The target is a C-type lysozyme inhibitor domain-containing protein.

Target sequence: MFTRGLVFLSLALSTPALAATELADQATGAVYVLSDAVDGKVLLTSKADGGTDAYVLSQDTCYATHPIYGVGAWQAVDGGWRVMVQGTQILSFKGPAPLQNPACVPQ

Starting minibinder sequence: SNLEGDIREIIRESMQELEAALLAILREFLRKLAEAPQNAEAHLEKFIHDLTAETIESIGRATQLIINRVREYLNQ

In silico complex, binder last:
Amino acid sequence: MFTRGLVFLSLALSTPALAATELADQATGAVYVLSDAVDGKVLLTSKADGGTDAYVLSQDTCYATHPIYGVGAWQAVDGGWRVMVQGTQILSFKGPAPLQNPACVPQ
Amino acid sequence: SNLEGDIREIIRESMQELEAALLAILREFLRKLAEAPQNAEAHLEKFIHDLTAETIESIGRATQLIINRVREYLNQ
């Protein structure tokens, strides 16, 4: 029962959204899918890994929350935006961040 | 106790707490999924987005608490 429940949750998280924006991490080329923003939150989901590699980006908190890595941060940077976890840049993307908050920048 | 035994116990307790938290999160996910709106695809899409985001955030917060507990032990 517990194992089957985890499998269903993983499958639900891995379903790609139709008409979603695809982005490639600048360092690795790994492809992520952005959801539309709903209530100041965006899902950033790995296309390849079946849904366990996903972040929830929050406009108000600058958080990028991951089920395995815990609570990180998204930040606008020159020419792009990035995801930081525990002081380490995990992902970097070209173009505008999917959310807007002047406080969500490197300090 | 010794360092290895202390770390093993912290991890064991944290994994038990994580399992309990994940079961609670799964029960809530299933309960909310059973209340999915019936009439419009846009309502369903928003519902799934919000439920997915809430679920990921709950799991990530539980993970962060475990990380903090291990970090505190290692820094004493």

All structures and effects on binding described here are computed predictions, not measurements.

## Trial 1: Glu19→Phe + Gly60→Leu

Owing to Glu19→Phe + Gly60→Leu in the binder, the predicted complex weakens sharply. In the starting design, Glu19 on the first helix rests against target Phe2, while Gly60 on the second lies just within reach of target Thr65, His66, Pro67, Gly70 and Val71. The variant cannot be placed reliably on the target. Leucine may be too bulky for the space over glycine, though this pair alone cannot assign blame. The starting design remains the running best.

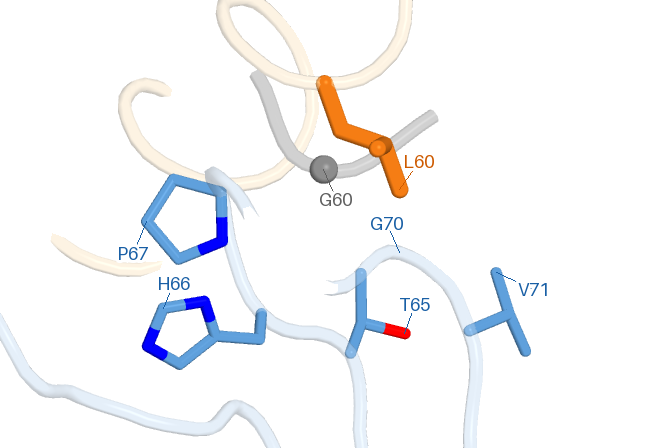
Binder Gly60→Leu beside target Thr65, His66, Pro67, Gly70 and Val71, with the old residue in gray, the new in orange and the target's residues in blue. Here and below, any dashes link polar atoms that lie close in one sampled model; a bond that most other predictions lack is treated as absent in the text.

## Trial 2: Leu23→Ile + Arg71→Lys

According to the prediction, the Leu23→Ile + Arg71→Lys variant binds about as well as the running best. Binder position 23 loses its contact with target Phe2, while lysine at 71 keeps the hydrogen bond that arginine makes to target Gln86. Both are long hydrogen-bond donors, which may make them interchangeable here. Neither mutation is kept.

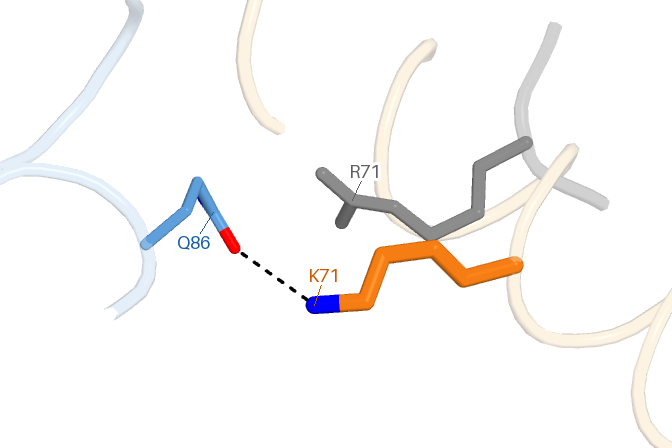
Binder Arg71→Lys with target Gln86.

## Trial 3: Phe29→Ala + Gln64→Val

Phe29→Ala + Gln64→Val seems to matter little for predicted binding and is set aside. Binder Phe29 only grazes target Ala12, and alanine makes no lasting contact. Valine at 64 gives up glutamine's hydrogen bond to the backbone of target Val71 but lies against Gly70 and Val71. Elsewhere, binder Glu57 gains contact with target Thr65, while binder Thr52 and Thr63 lose target Leu13 and Ile68, respectively. These gains and losses may roughly cancel.

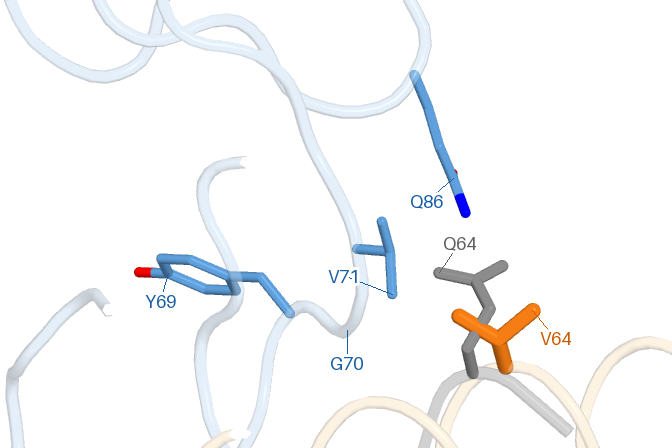
Binder Gln64→Val with target Tyr69, Gly70, Val71 and Gln86.

## Trial 4: Leu23→Gln

Should Leu23→Gln be adopted, the target is expected to be held about equally tightly. Like isoleucine before it, glutamine at binder position 23 loses touch with target Phe2. Since both a nonpolar and a polar replacement shed this contact without evident cost, it probably contributes little. Leu23 stays.

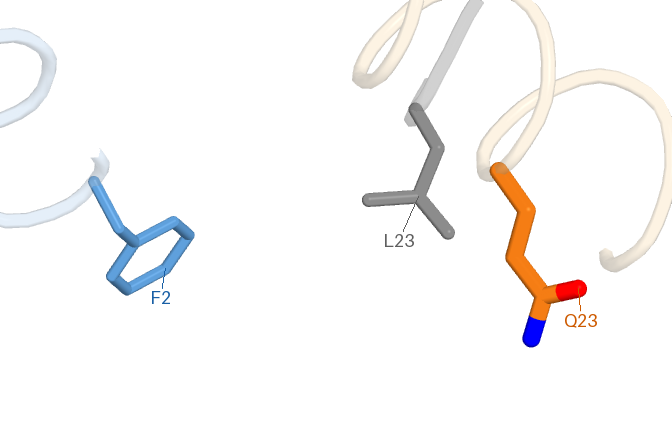
Binder Leu23→Gln with target Phe2.

## Trial 5: Ile59→Phe

With Ile59→Phe, the modelled complex becomes much stronger. Both side chains sit against target Pro67 from the binder's second helix, and the only other change is that binder Thr52 loses target Leu13, so the contacts alone do not explain the gain. Aromatic rings often stack well on proline, and phenylalanine may cover it better than the shorter, β-branched isoleucine. This variant becomes the running best.

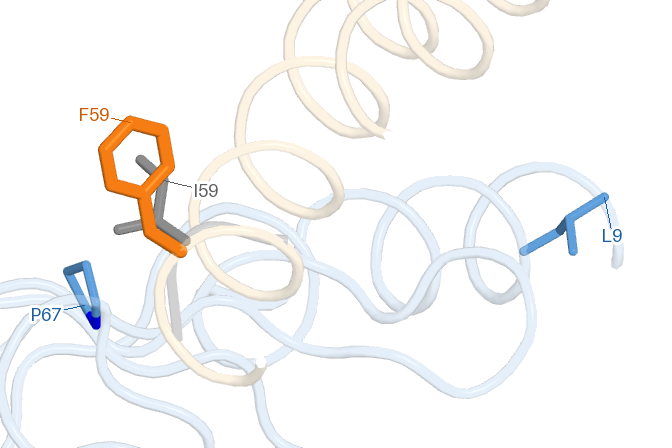
Binder Ile59→Phe with target Leu9 and Pro67.

## Trial 6: Gly60→Asn + Gln64→Phe

The prediction has the Gly60→Asn + Gln64→Phe variant binding far worse than the running best. No dependable bound arrangement emerges, so any explanation rests on the old contacts. Asparagine adds a side chain where binder Gly60 approaches the target loop around Pro67, and phenylalanine cannot make Gln64's hydrogen bond to target Val71. Losing that bond is tolerated in trial 3, which points toward crowding at either position. Both mutations are dropped.

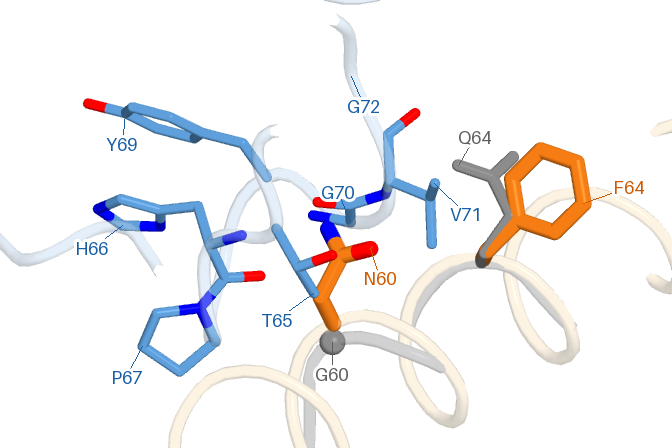
Binder Gly60→Asn + Gln64→Phe, laid onto the earlier design's pose, with target residues including His66, Pro67, Gly70 and Val71.

## Trial 7: Glu13→Lys + Gln64→Asn

Glu13→Lys + Gln64→Asn appears to help predicted binding, and both mutations join the running best. Binder position 13, on the first helix, has no consistent target partner before or after. Asn64 keeps the contact and backbone hydrogen bond with target Val71, and binder Ile56 now also meets target His66. The shorter amide may let the helix settle against this loop, but the charge reversal at 13 could contribute too.

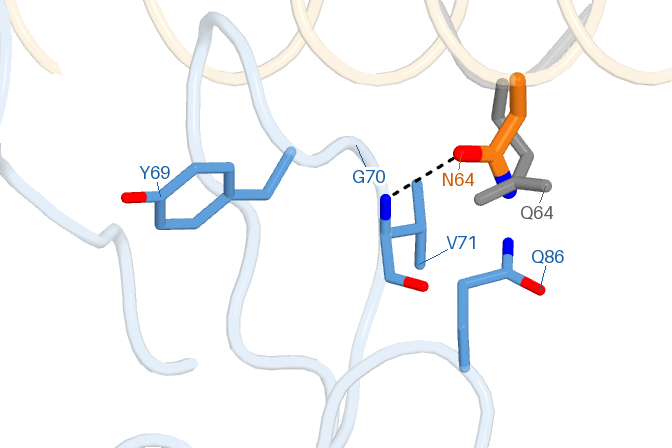
Binder Gln64→Asn with target Tyr69, Gly70, Val71 and Gln86.

## Trial 8: Ile56→Val + Arg61→Glu

If Ile56→Val + Arg61→Glu is adopted, the target is predicted to be held far more weakly. In the running best, binder Ile56 nestles against target Val56 and His66, while binder Arg61 only brushes target Val71. The variant has no trustworthy placement. Trimming a methyl group may loosen the nonpolar fit, and reversing a charge may disturb the electrostatics, but the two effects cannot be separated. Neither mutation is carried forward.

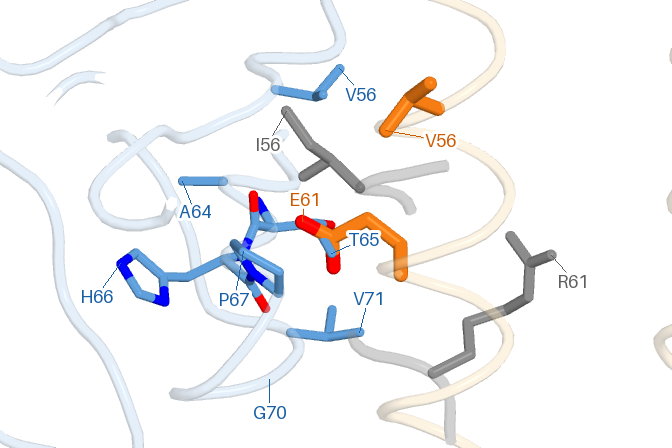
Binder Ile56→Val + Arg61→Glu, superposed on the earlier design's pose, with target residues including Val56, Thr65, His66 and Val71.

## Trial 9: Leu30→Val + Arg69→Lys

After Leu30→Val + Arg69→Lys, the computed complex stays about as strong as before. Binder position 30 is on the first helix and 69 on the second, and neither engages the target consistently in either design. Little effect is unsurprising for conservative mutations outside the interface. The running best is unchanged.

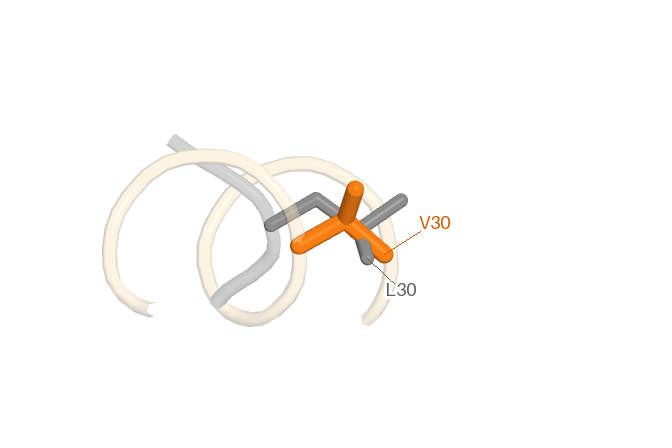
Binder Leu30→Val, with no target residue near enough to be drawn.

## Trial 10: Gly60→Leu

According to the prediction, the Gly60→Leu variant binds far worse than the running best. As in trial 1, the binder finds no convincing position on the target, and this time the mutation acts alone. Glycine's light contacts with target Thr65, His66, Pro67, Gly70 and Val71 probably mark a close approach of the helix that leaves no room for leucine. Gly60 is retained.

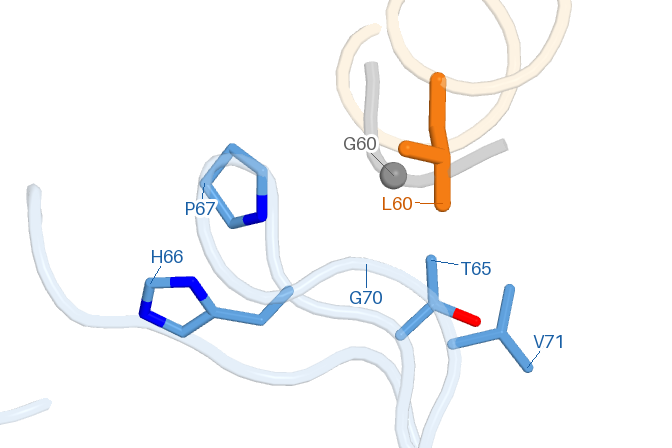
Binder Gly60→Leu with target Thr65, His66, Pro67, Gly70 and Val71.

## Trial 11: Thr52→Ile + Asn64→Gln

Thr52→Ile + Asn64→Gln seems to make little difference to predicted binding and is not kept. Binder position 52 still touches target Leu43, and the restored Gln64 still hydrogen-bonds to the backbone of target Val71. Binder Ile56, however, loses target His66, suggesting that this contact depends on Asn64. A benefit from one mutation could be masking a cost from the other.

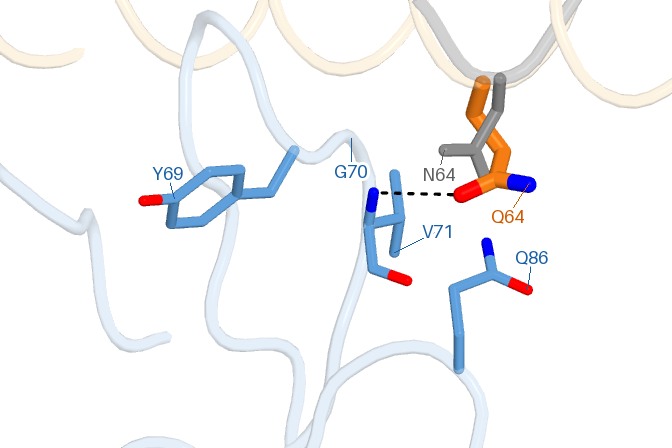
Binder Asn64→Gln with target Tyr69, Gly70, Val71 and Gln86.

## Trial 12: Glu57→Ala

Should Glu57→Ala be adopted, the expected hold on the target is far weaker. Binder Glu57 forms a salt bridge with target Lys41 and lies against both Lys41 and Val56. Alanine is uncharged and only skims target Val56 and Thr65. The loss probably reflects the missing charge pair together with the reduced packing. Glu57 stays.

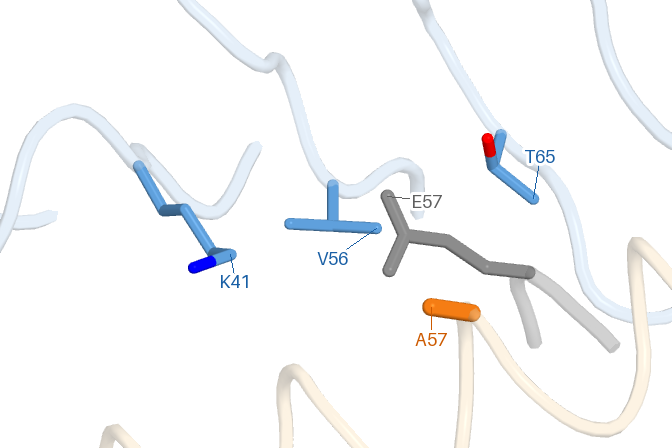
Binder Glu57→Ala with target Lys41, Val56 and Thr65.

## Trial 13: His49→Phe + Thr63→Ser

With His49→Phe + Thr63→Ser, the modelled complex holds much as before. Phenylalanine at binder position 49 keeps histidine's contacts with target Val38, Lys41 and Leu43 but forfeits the hydrogen bond to the Lys41 backbone. Serine at 63 bonds to the backbone of target Ile68 instead of Pro67, and still touches Ile68 but no longer Gly70. The mutations may each be neutral or may offset one another. Neither is kept.

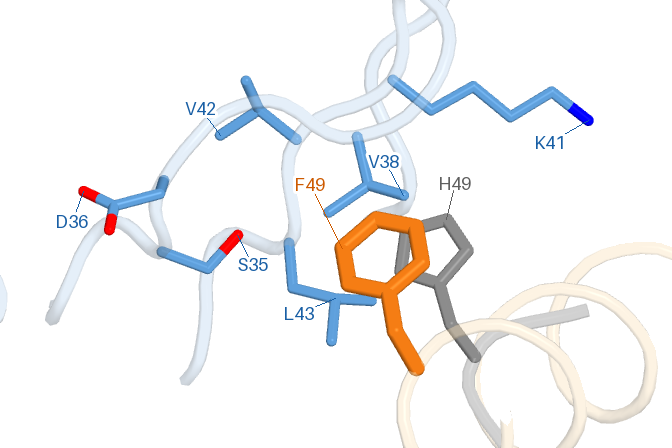
Binder His49→Phe with target residues including Val38, Lys41, Val42 and Leu43.

## Trial 14: Lys46→Phe + Gly60→Asn

The Lys46→Phe + Gly60→Asn variant is predicted to bind far worse than the running best and is discarded. Binder Lys46 leans on target Val38 and forms a salt bridge with Asp39, which phenylalanine cannot do. The variant's placement is too uncertain to give new contacts. The same happens with every replacement of Gly60, so asparagine may be enough to explain the result, and the value of Lys46 remains unresolved.

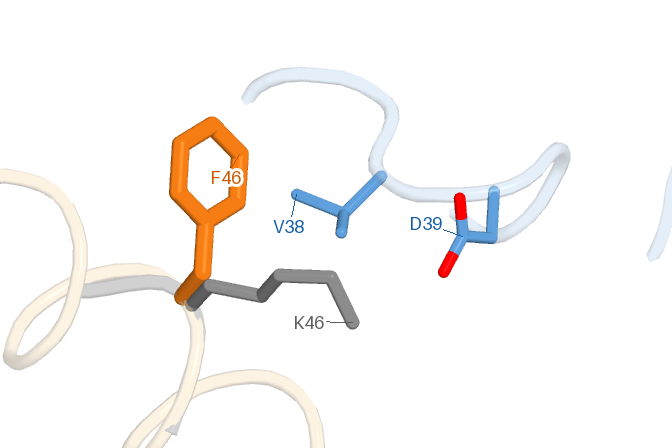
Binder Lys46→Phe, laid onto the earlier design's pose, with target Val38 and Asp39.

## Trial 15: Phe59→Met

Phe59→Met appears not to matter for computed binding. Methionine at binder position 59 rests on target Pro67 as phenylalanine does, so an aromatic ring seems unnecessary. Both residues reach farther than the original isoleucine and lack its β-branch, which is a likelier basis for the gain in trial 5 than ring stacking. The running best keeps Phe59.

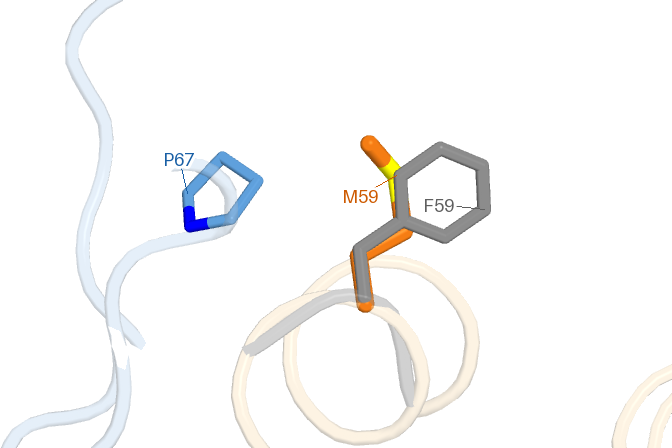
Binder Phe59→Met with target Pro67.

## Trial 16: Ala53→Ser

If Ala53→Ser is adopted, the target is predicted to be held about as tightly as before. Alanine and serine at binder position 53 both touch target Val56. Serine seems small enough to fit, but its hydroxyl gains no hydrogen bond with the target. Ala53 is retained.

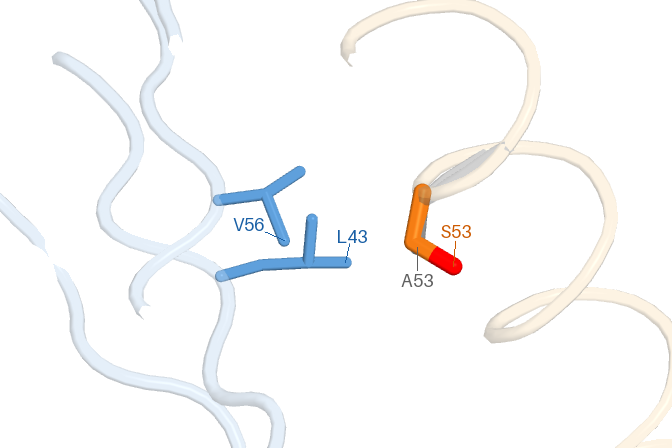
Binder Ala53→Ser with target Leu43 and Val56.

## Trial 17: His49→Phe + Thr52→Ile

Owing to His49→Phe + Thr52→Ile, the predicted complex strengthens, and both mutations are kept. Binder Phe49 gives up histidine's backbone hydrogen bond to target Lys41 but covers Val42 as well as Val38, Lys41 and Leu43. Binder Ile52 stays on target Leu43, while binder Lys46 loses target Val38. About one helical turn apart, the two new side chains plausibly form a continuous nonpolar patch over Leu43. Each appears in an earlier neutral pair, so either they cooperate or their earlier partners hide a benefit.

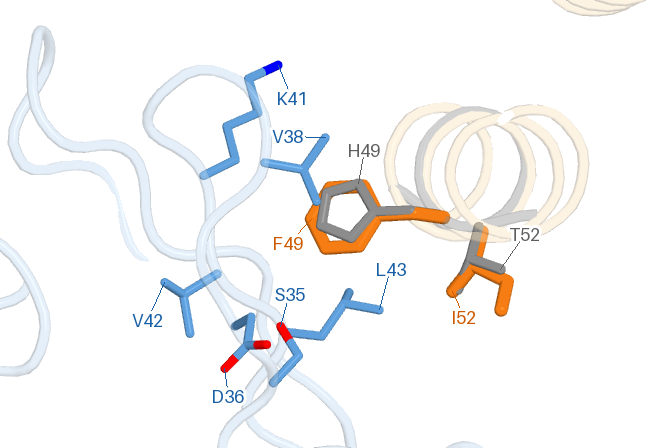
Binder His49→Phe + Thr52→Ile with target residues including Val38, Lys41, Val42 and Leu43.

## The resulting design

The best design overall comes from trial 17 and carries Glu13→Lys + His49→Phe + Thr52→Ile + Ile59→Phe + Gln64→Asn. It is predicted to bind far better than the starting design, with a confidently modelled interface.

Final sequence: SNLEGDIREIIRKSMQELEAALLAILREFLRKLAEAPQNAEAHLEKFIFDLIAETIESFGRATNLIINRVREYLNQ

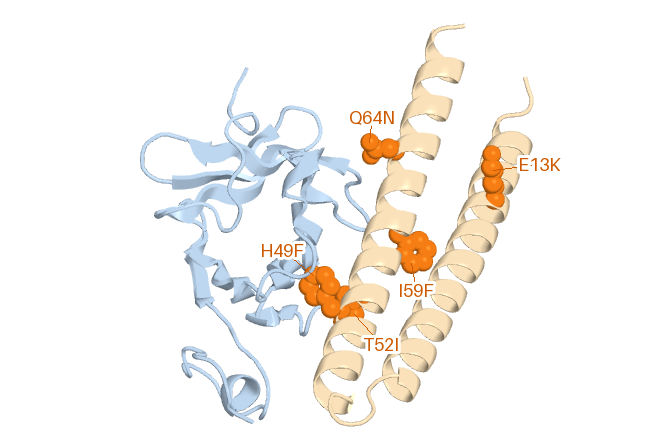
The whole final complex, with the target in pale blue, the binder in pale orange and the side chains that differ from the start as orange spheres.

## What the target wants from a binder

The predictions favor an interface carried by the binder's second helix, with a nonpolar center. Binder Phe49 and Ile52 together cover the target strand around Leu43, binder Ile56 meets target Val56 and His66, and a small residue, alanine or serine, fits at 53. The clearest single gain comes from a long hydrophobic side chain at 59, where phenylalanine and methionine suit target Pro67 about equally.

Among polar contacts, the best supported is binder Glu57 paired with target Lys41. Asn64, bonded to the backbone of target Val71, is favored only as part of a pair. Binder Lys46 pairs with target Asp39, binder Thr63 bonds to the backbone of target Pro67 and Ile68, and binder Arg71 reaches target Gln86, though none is tested alone. Serine at 63 and lysine at 71 appear tolerated.

Above all, the predictions favor keeping glycine at binder position 60, where every variant with leucine or asparagine fares far worse. They also argue against cutting Glu57 back to alanine and against combining Ile56→Val + Arg61→Glu. The mutations tried at first-helix positions 23, 29 and 30 offer no evident gain.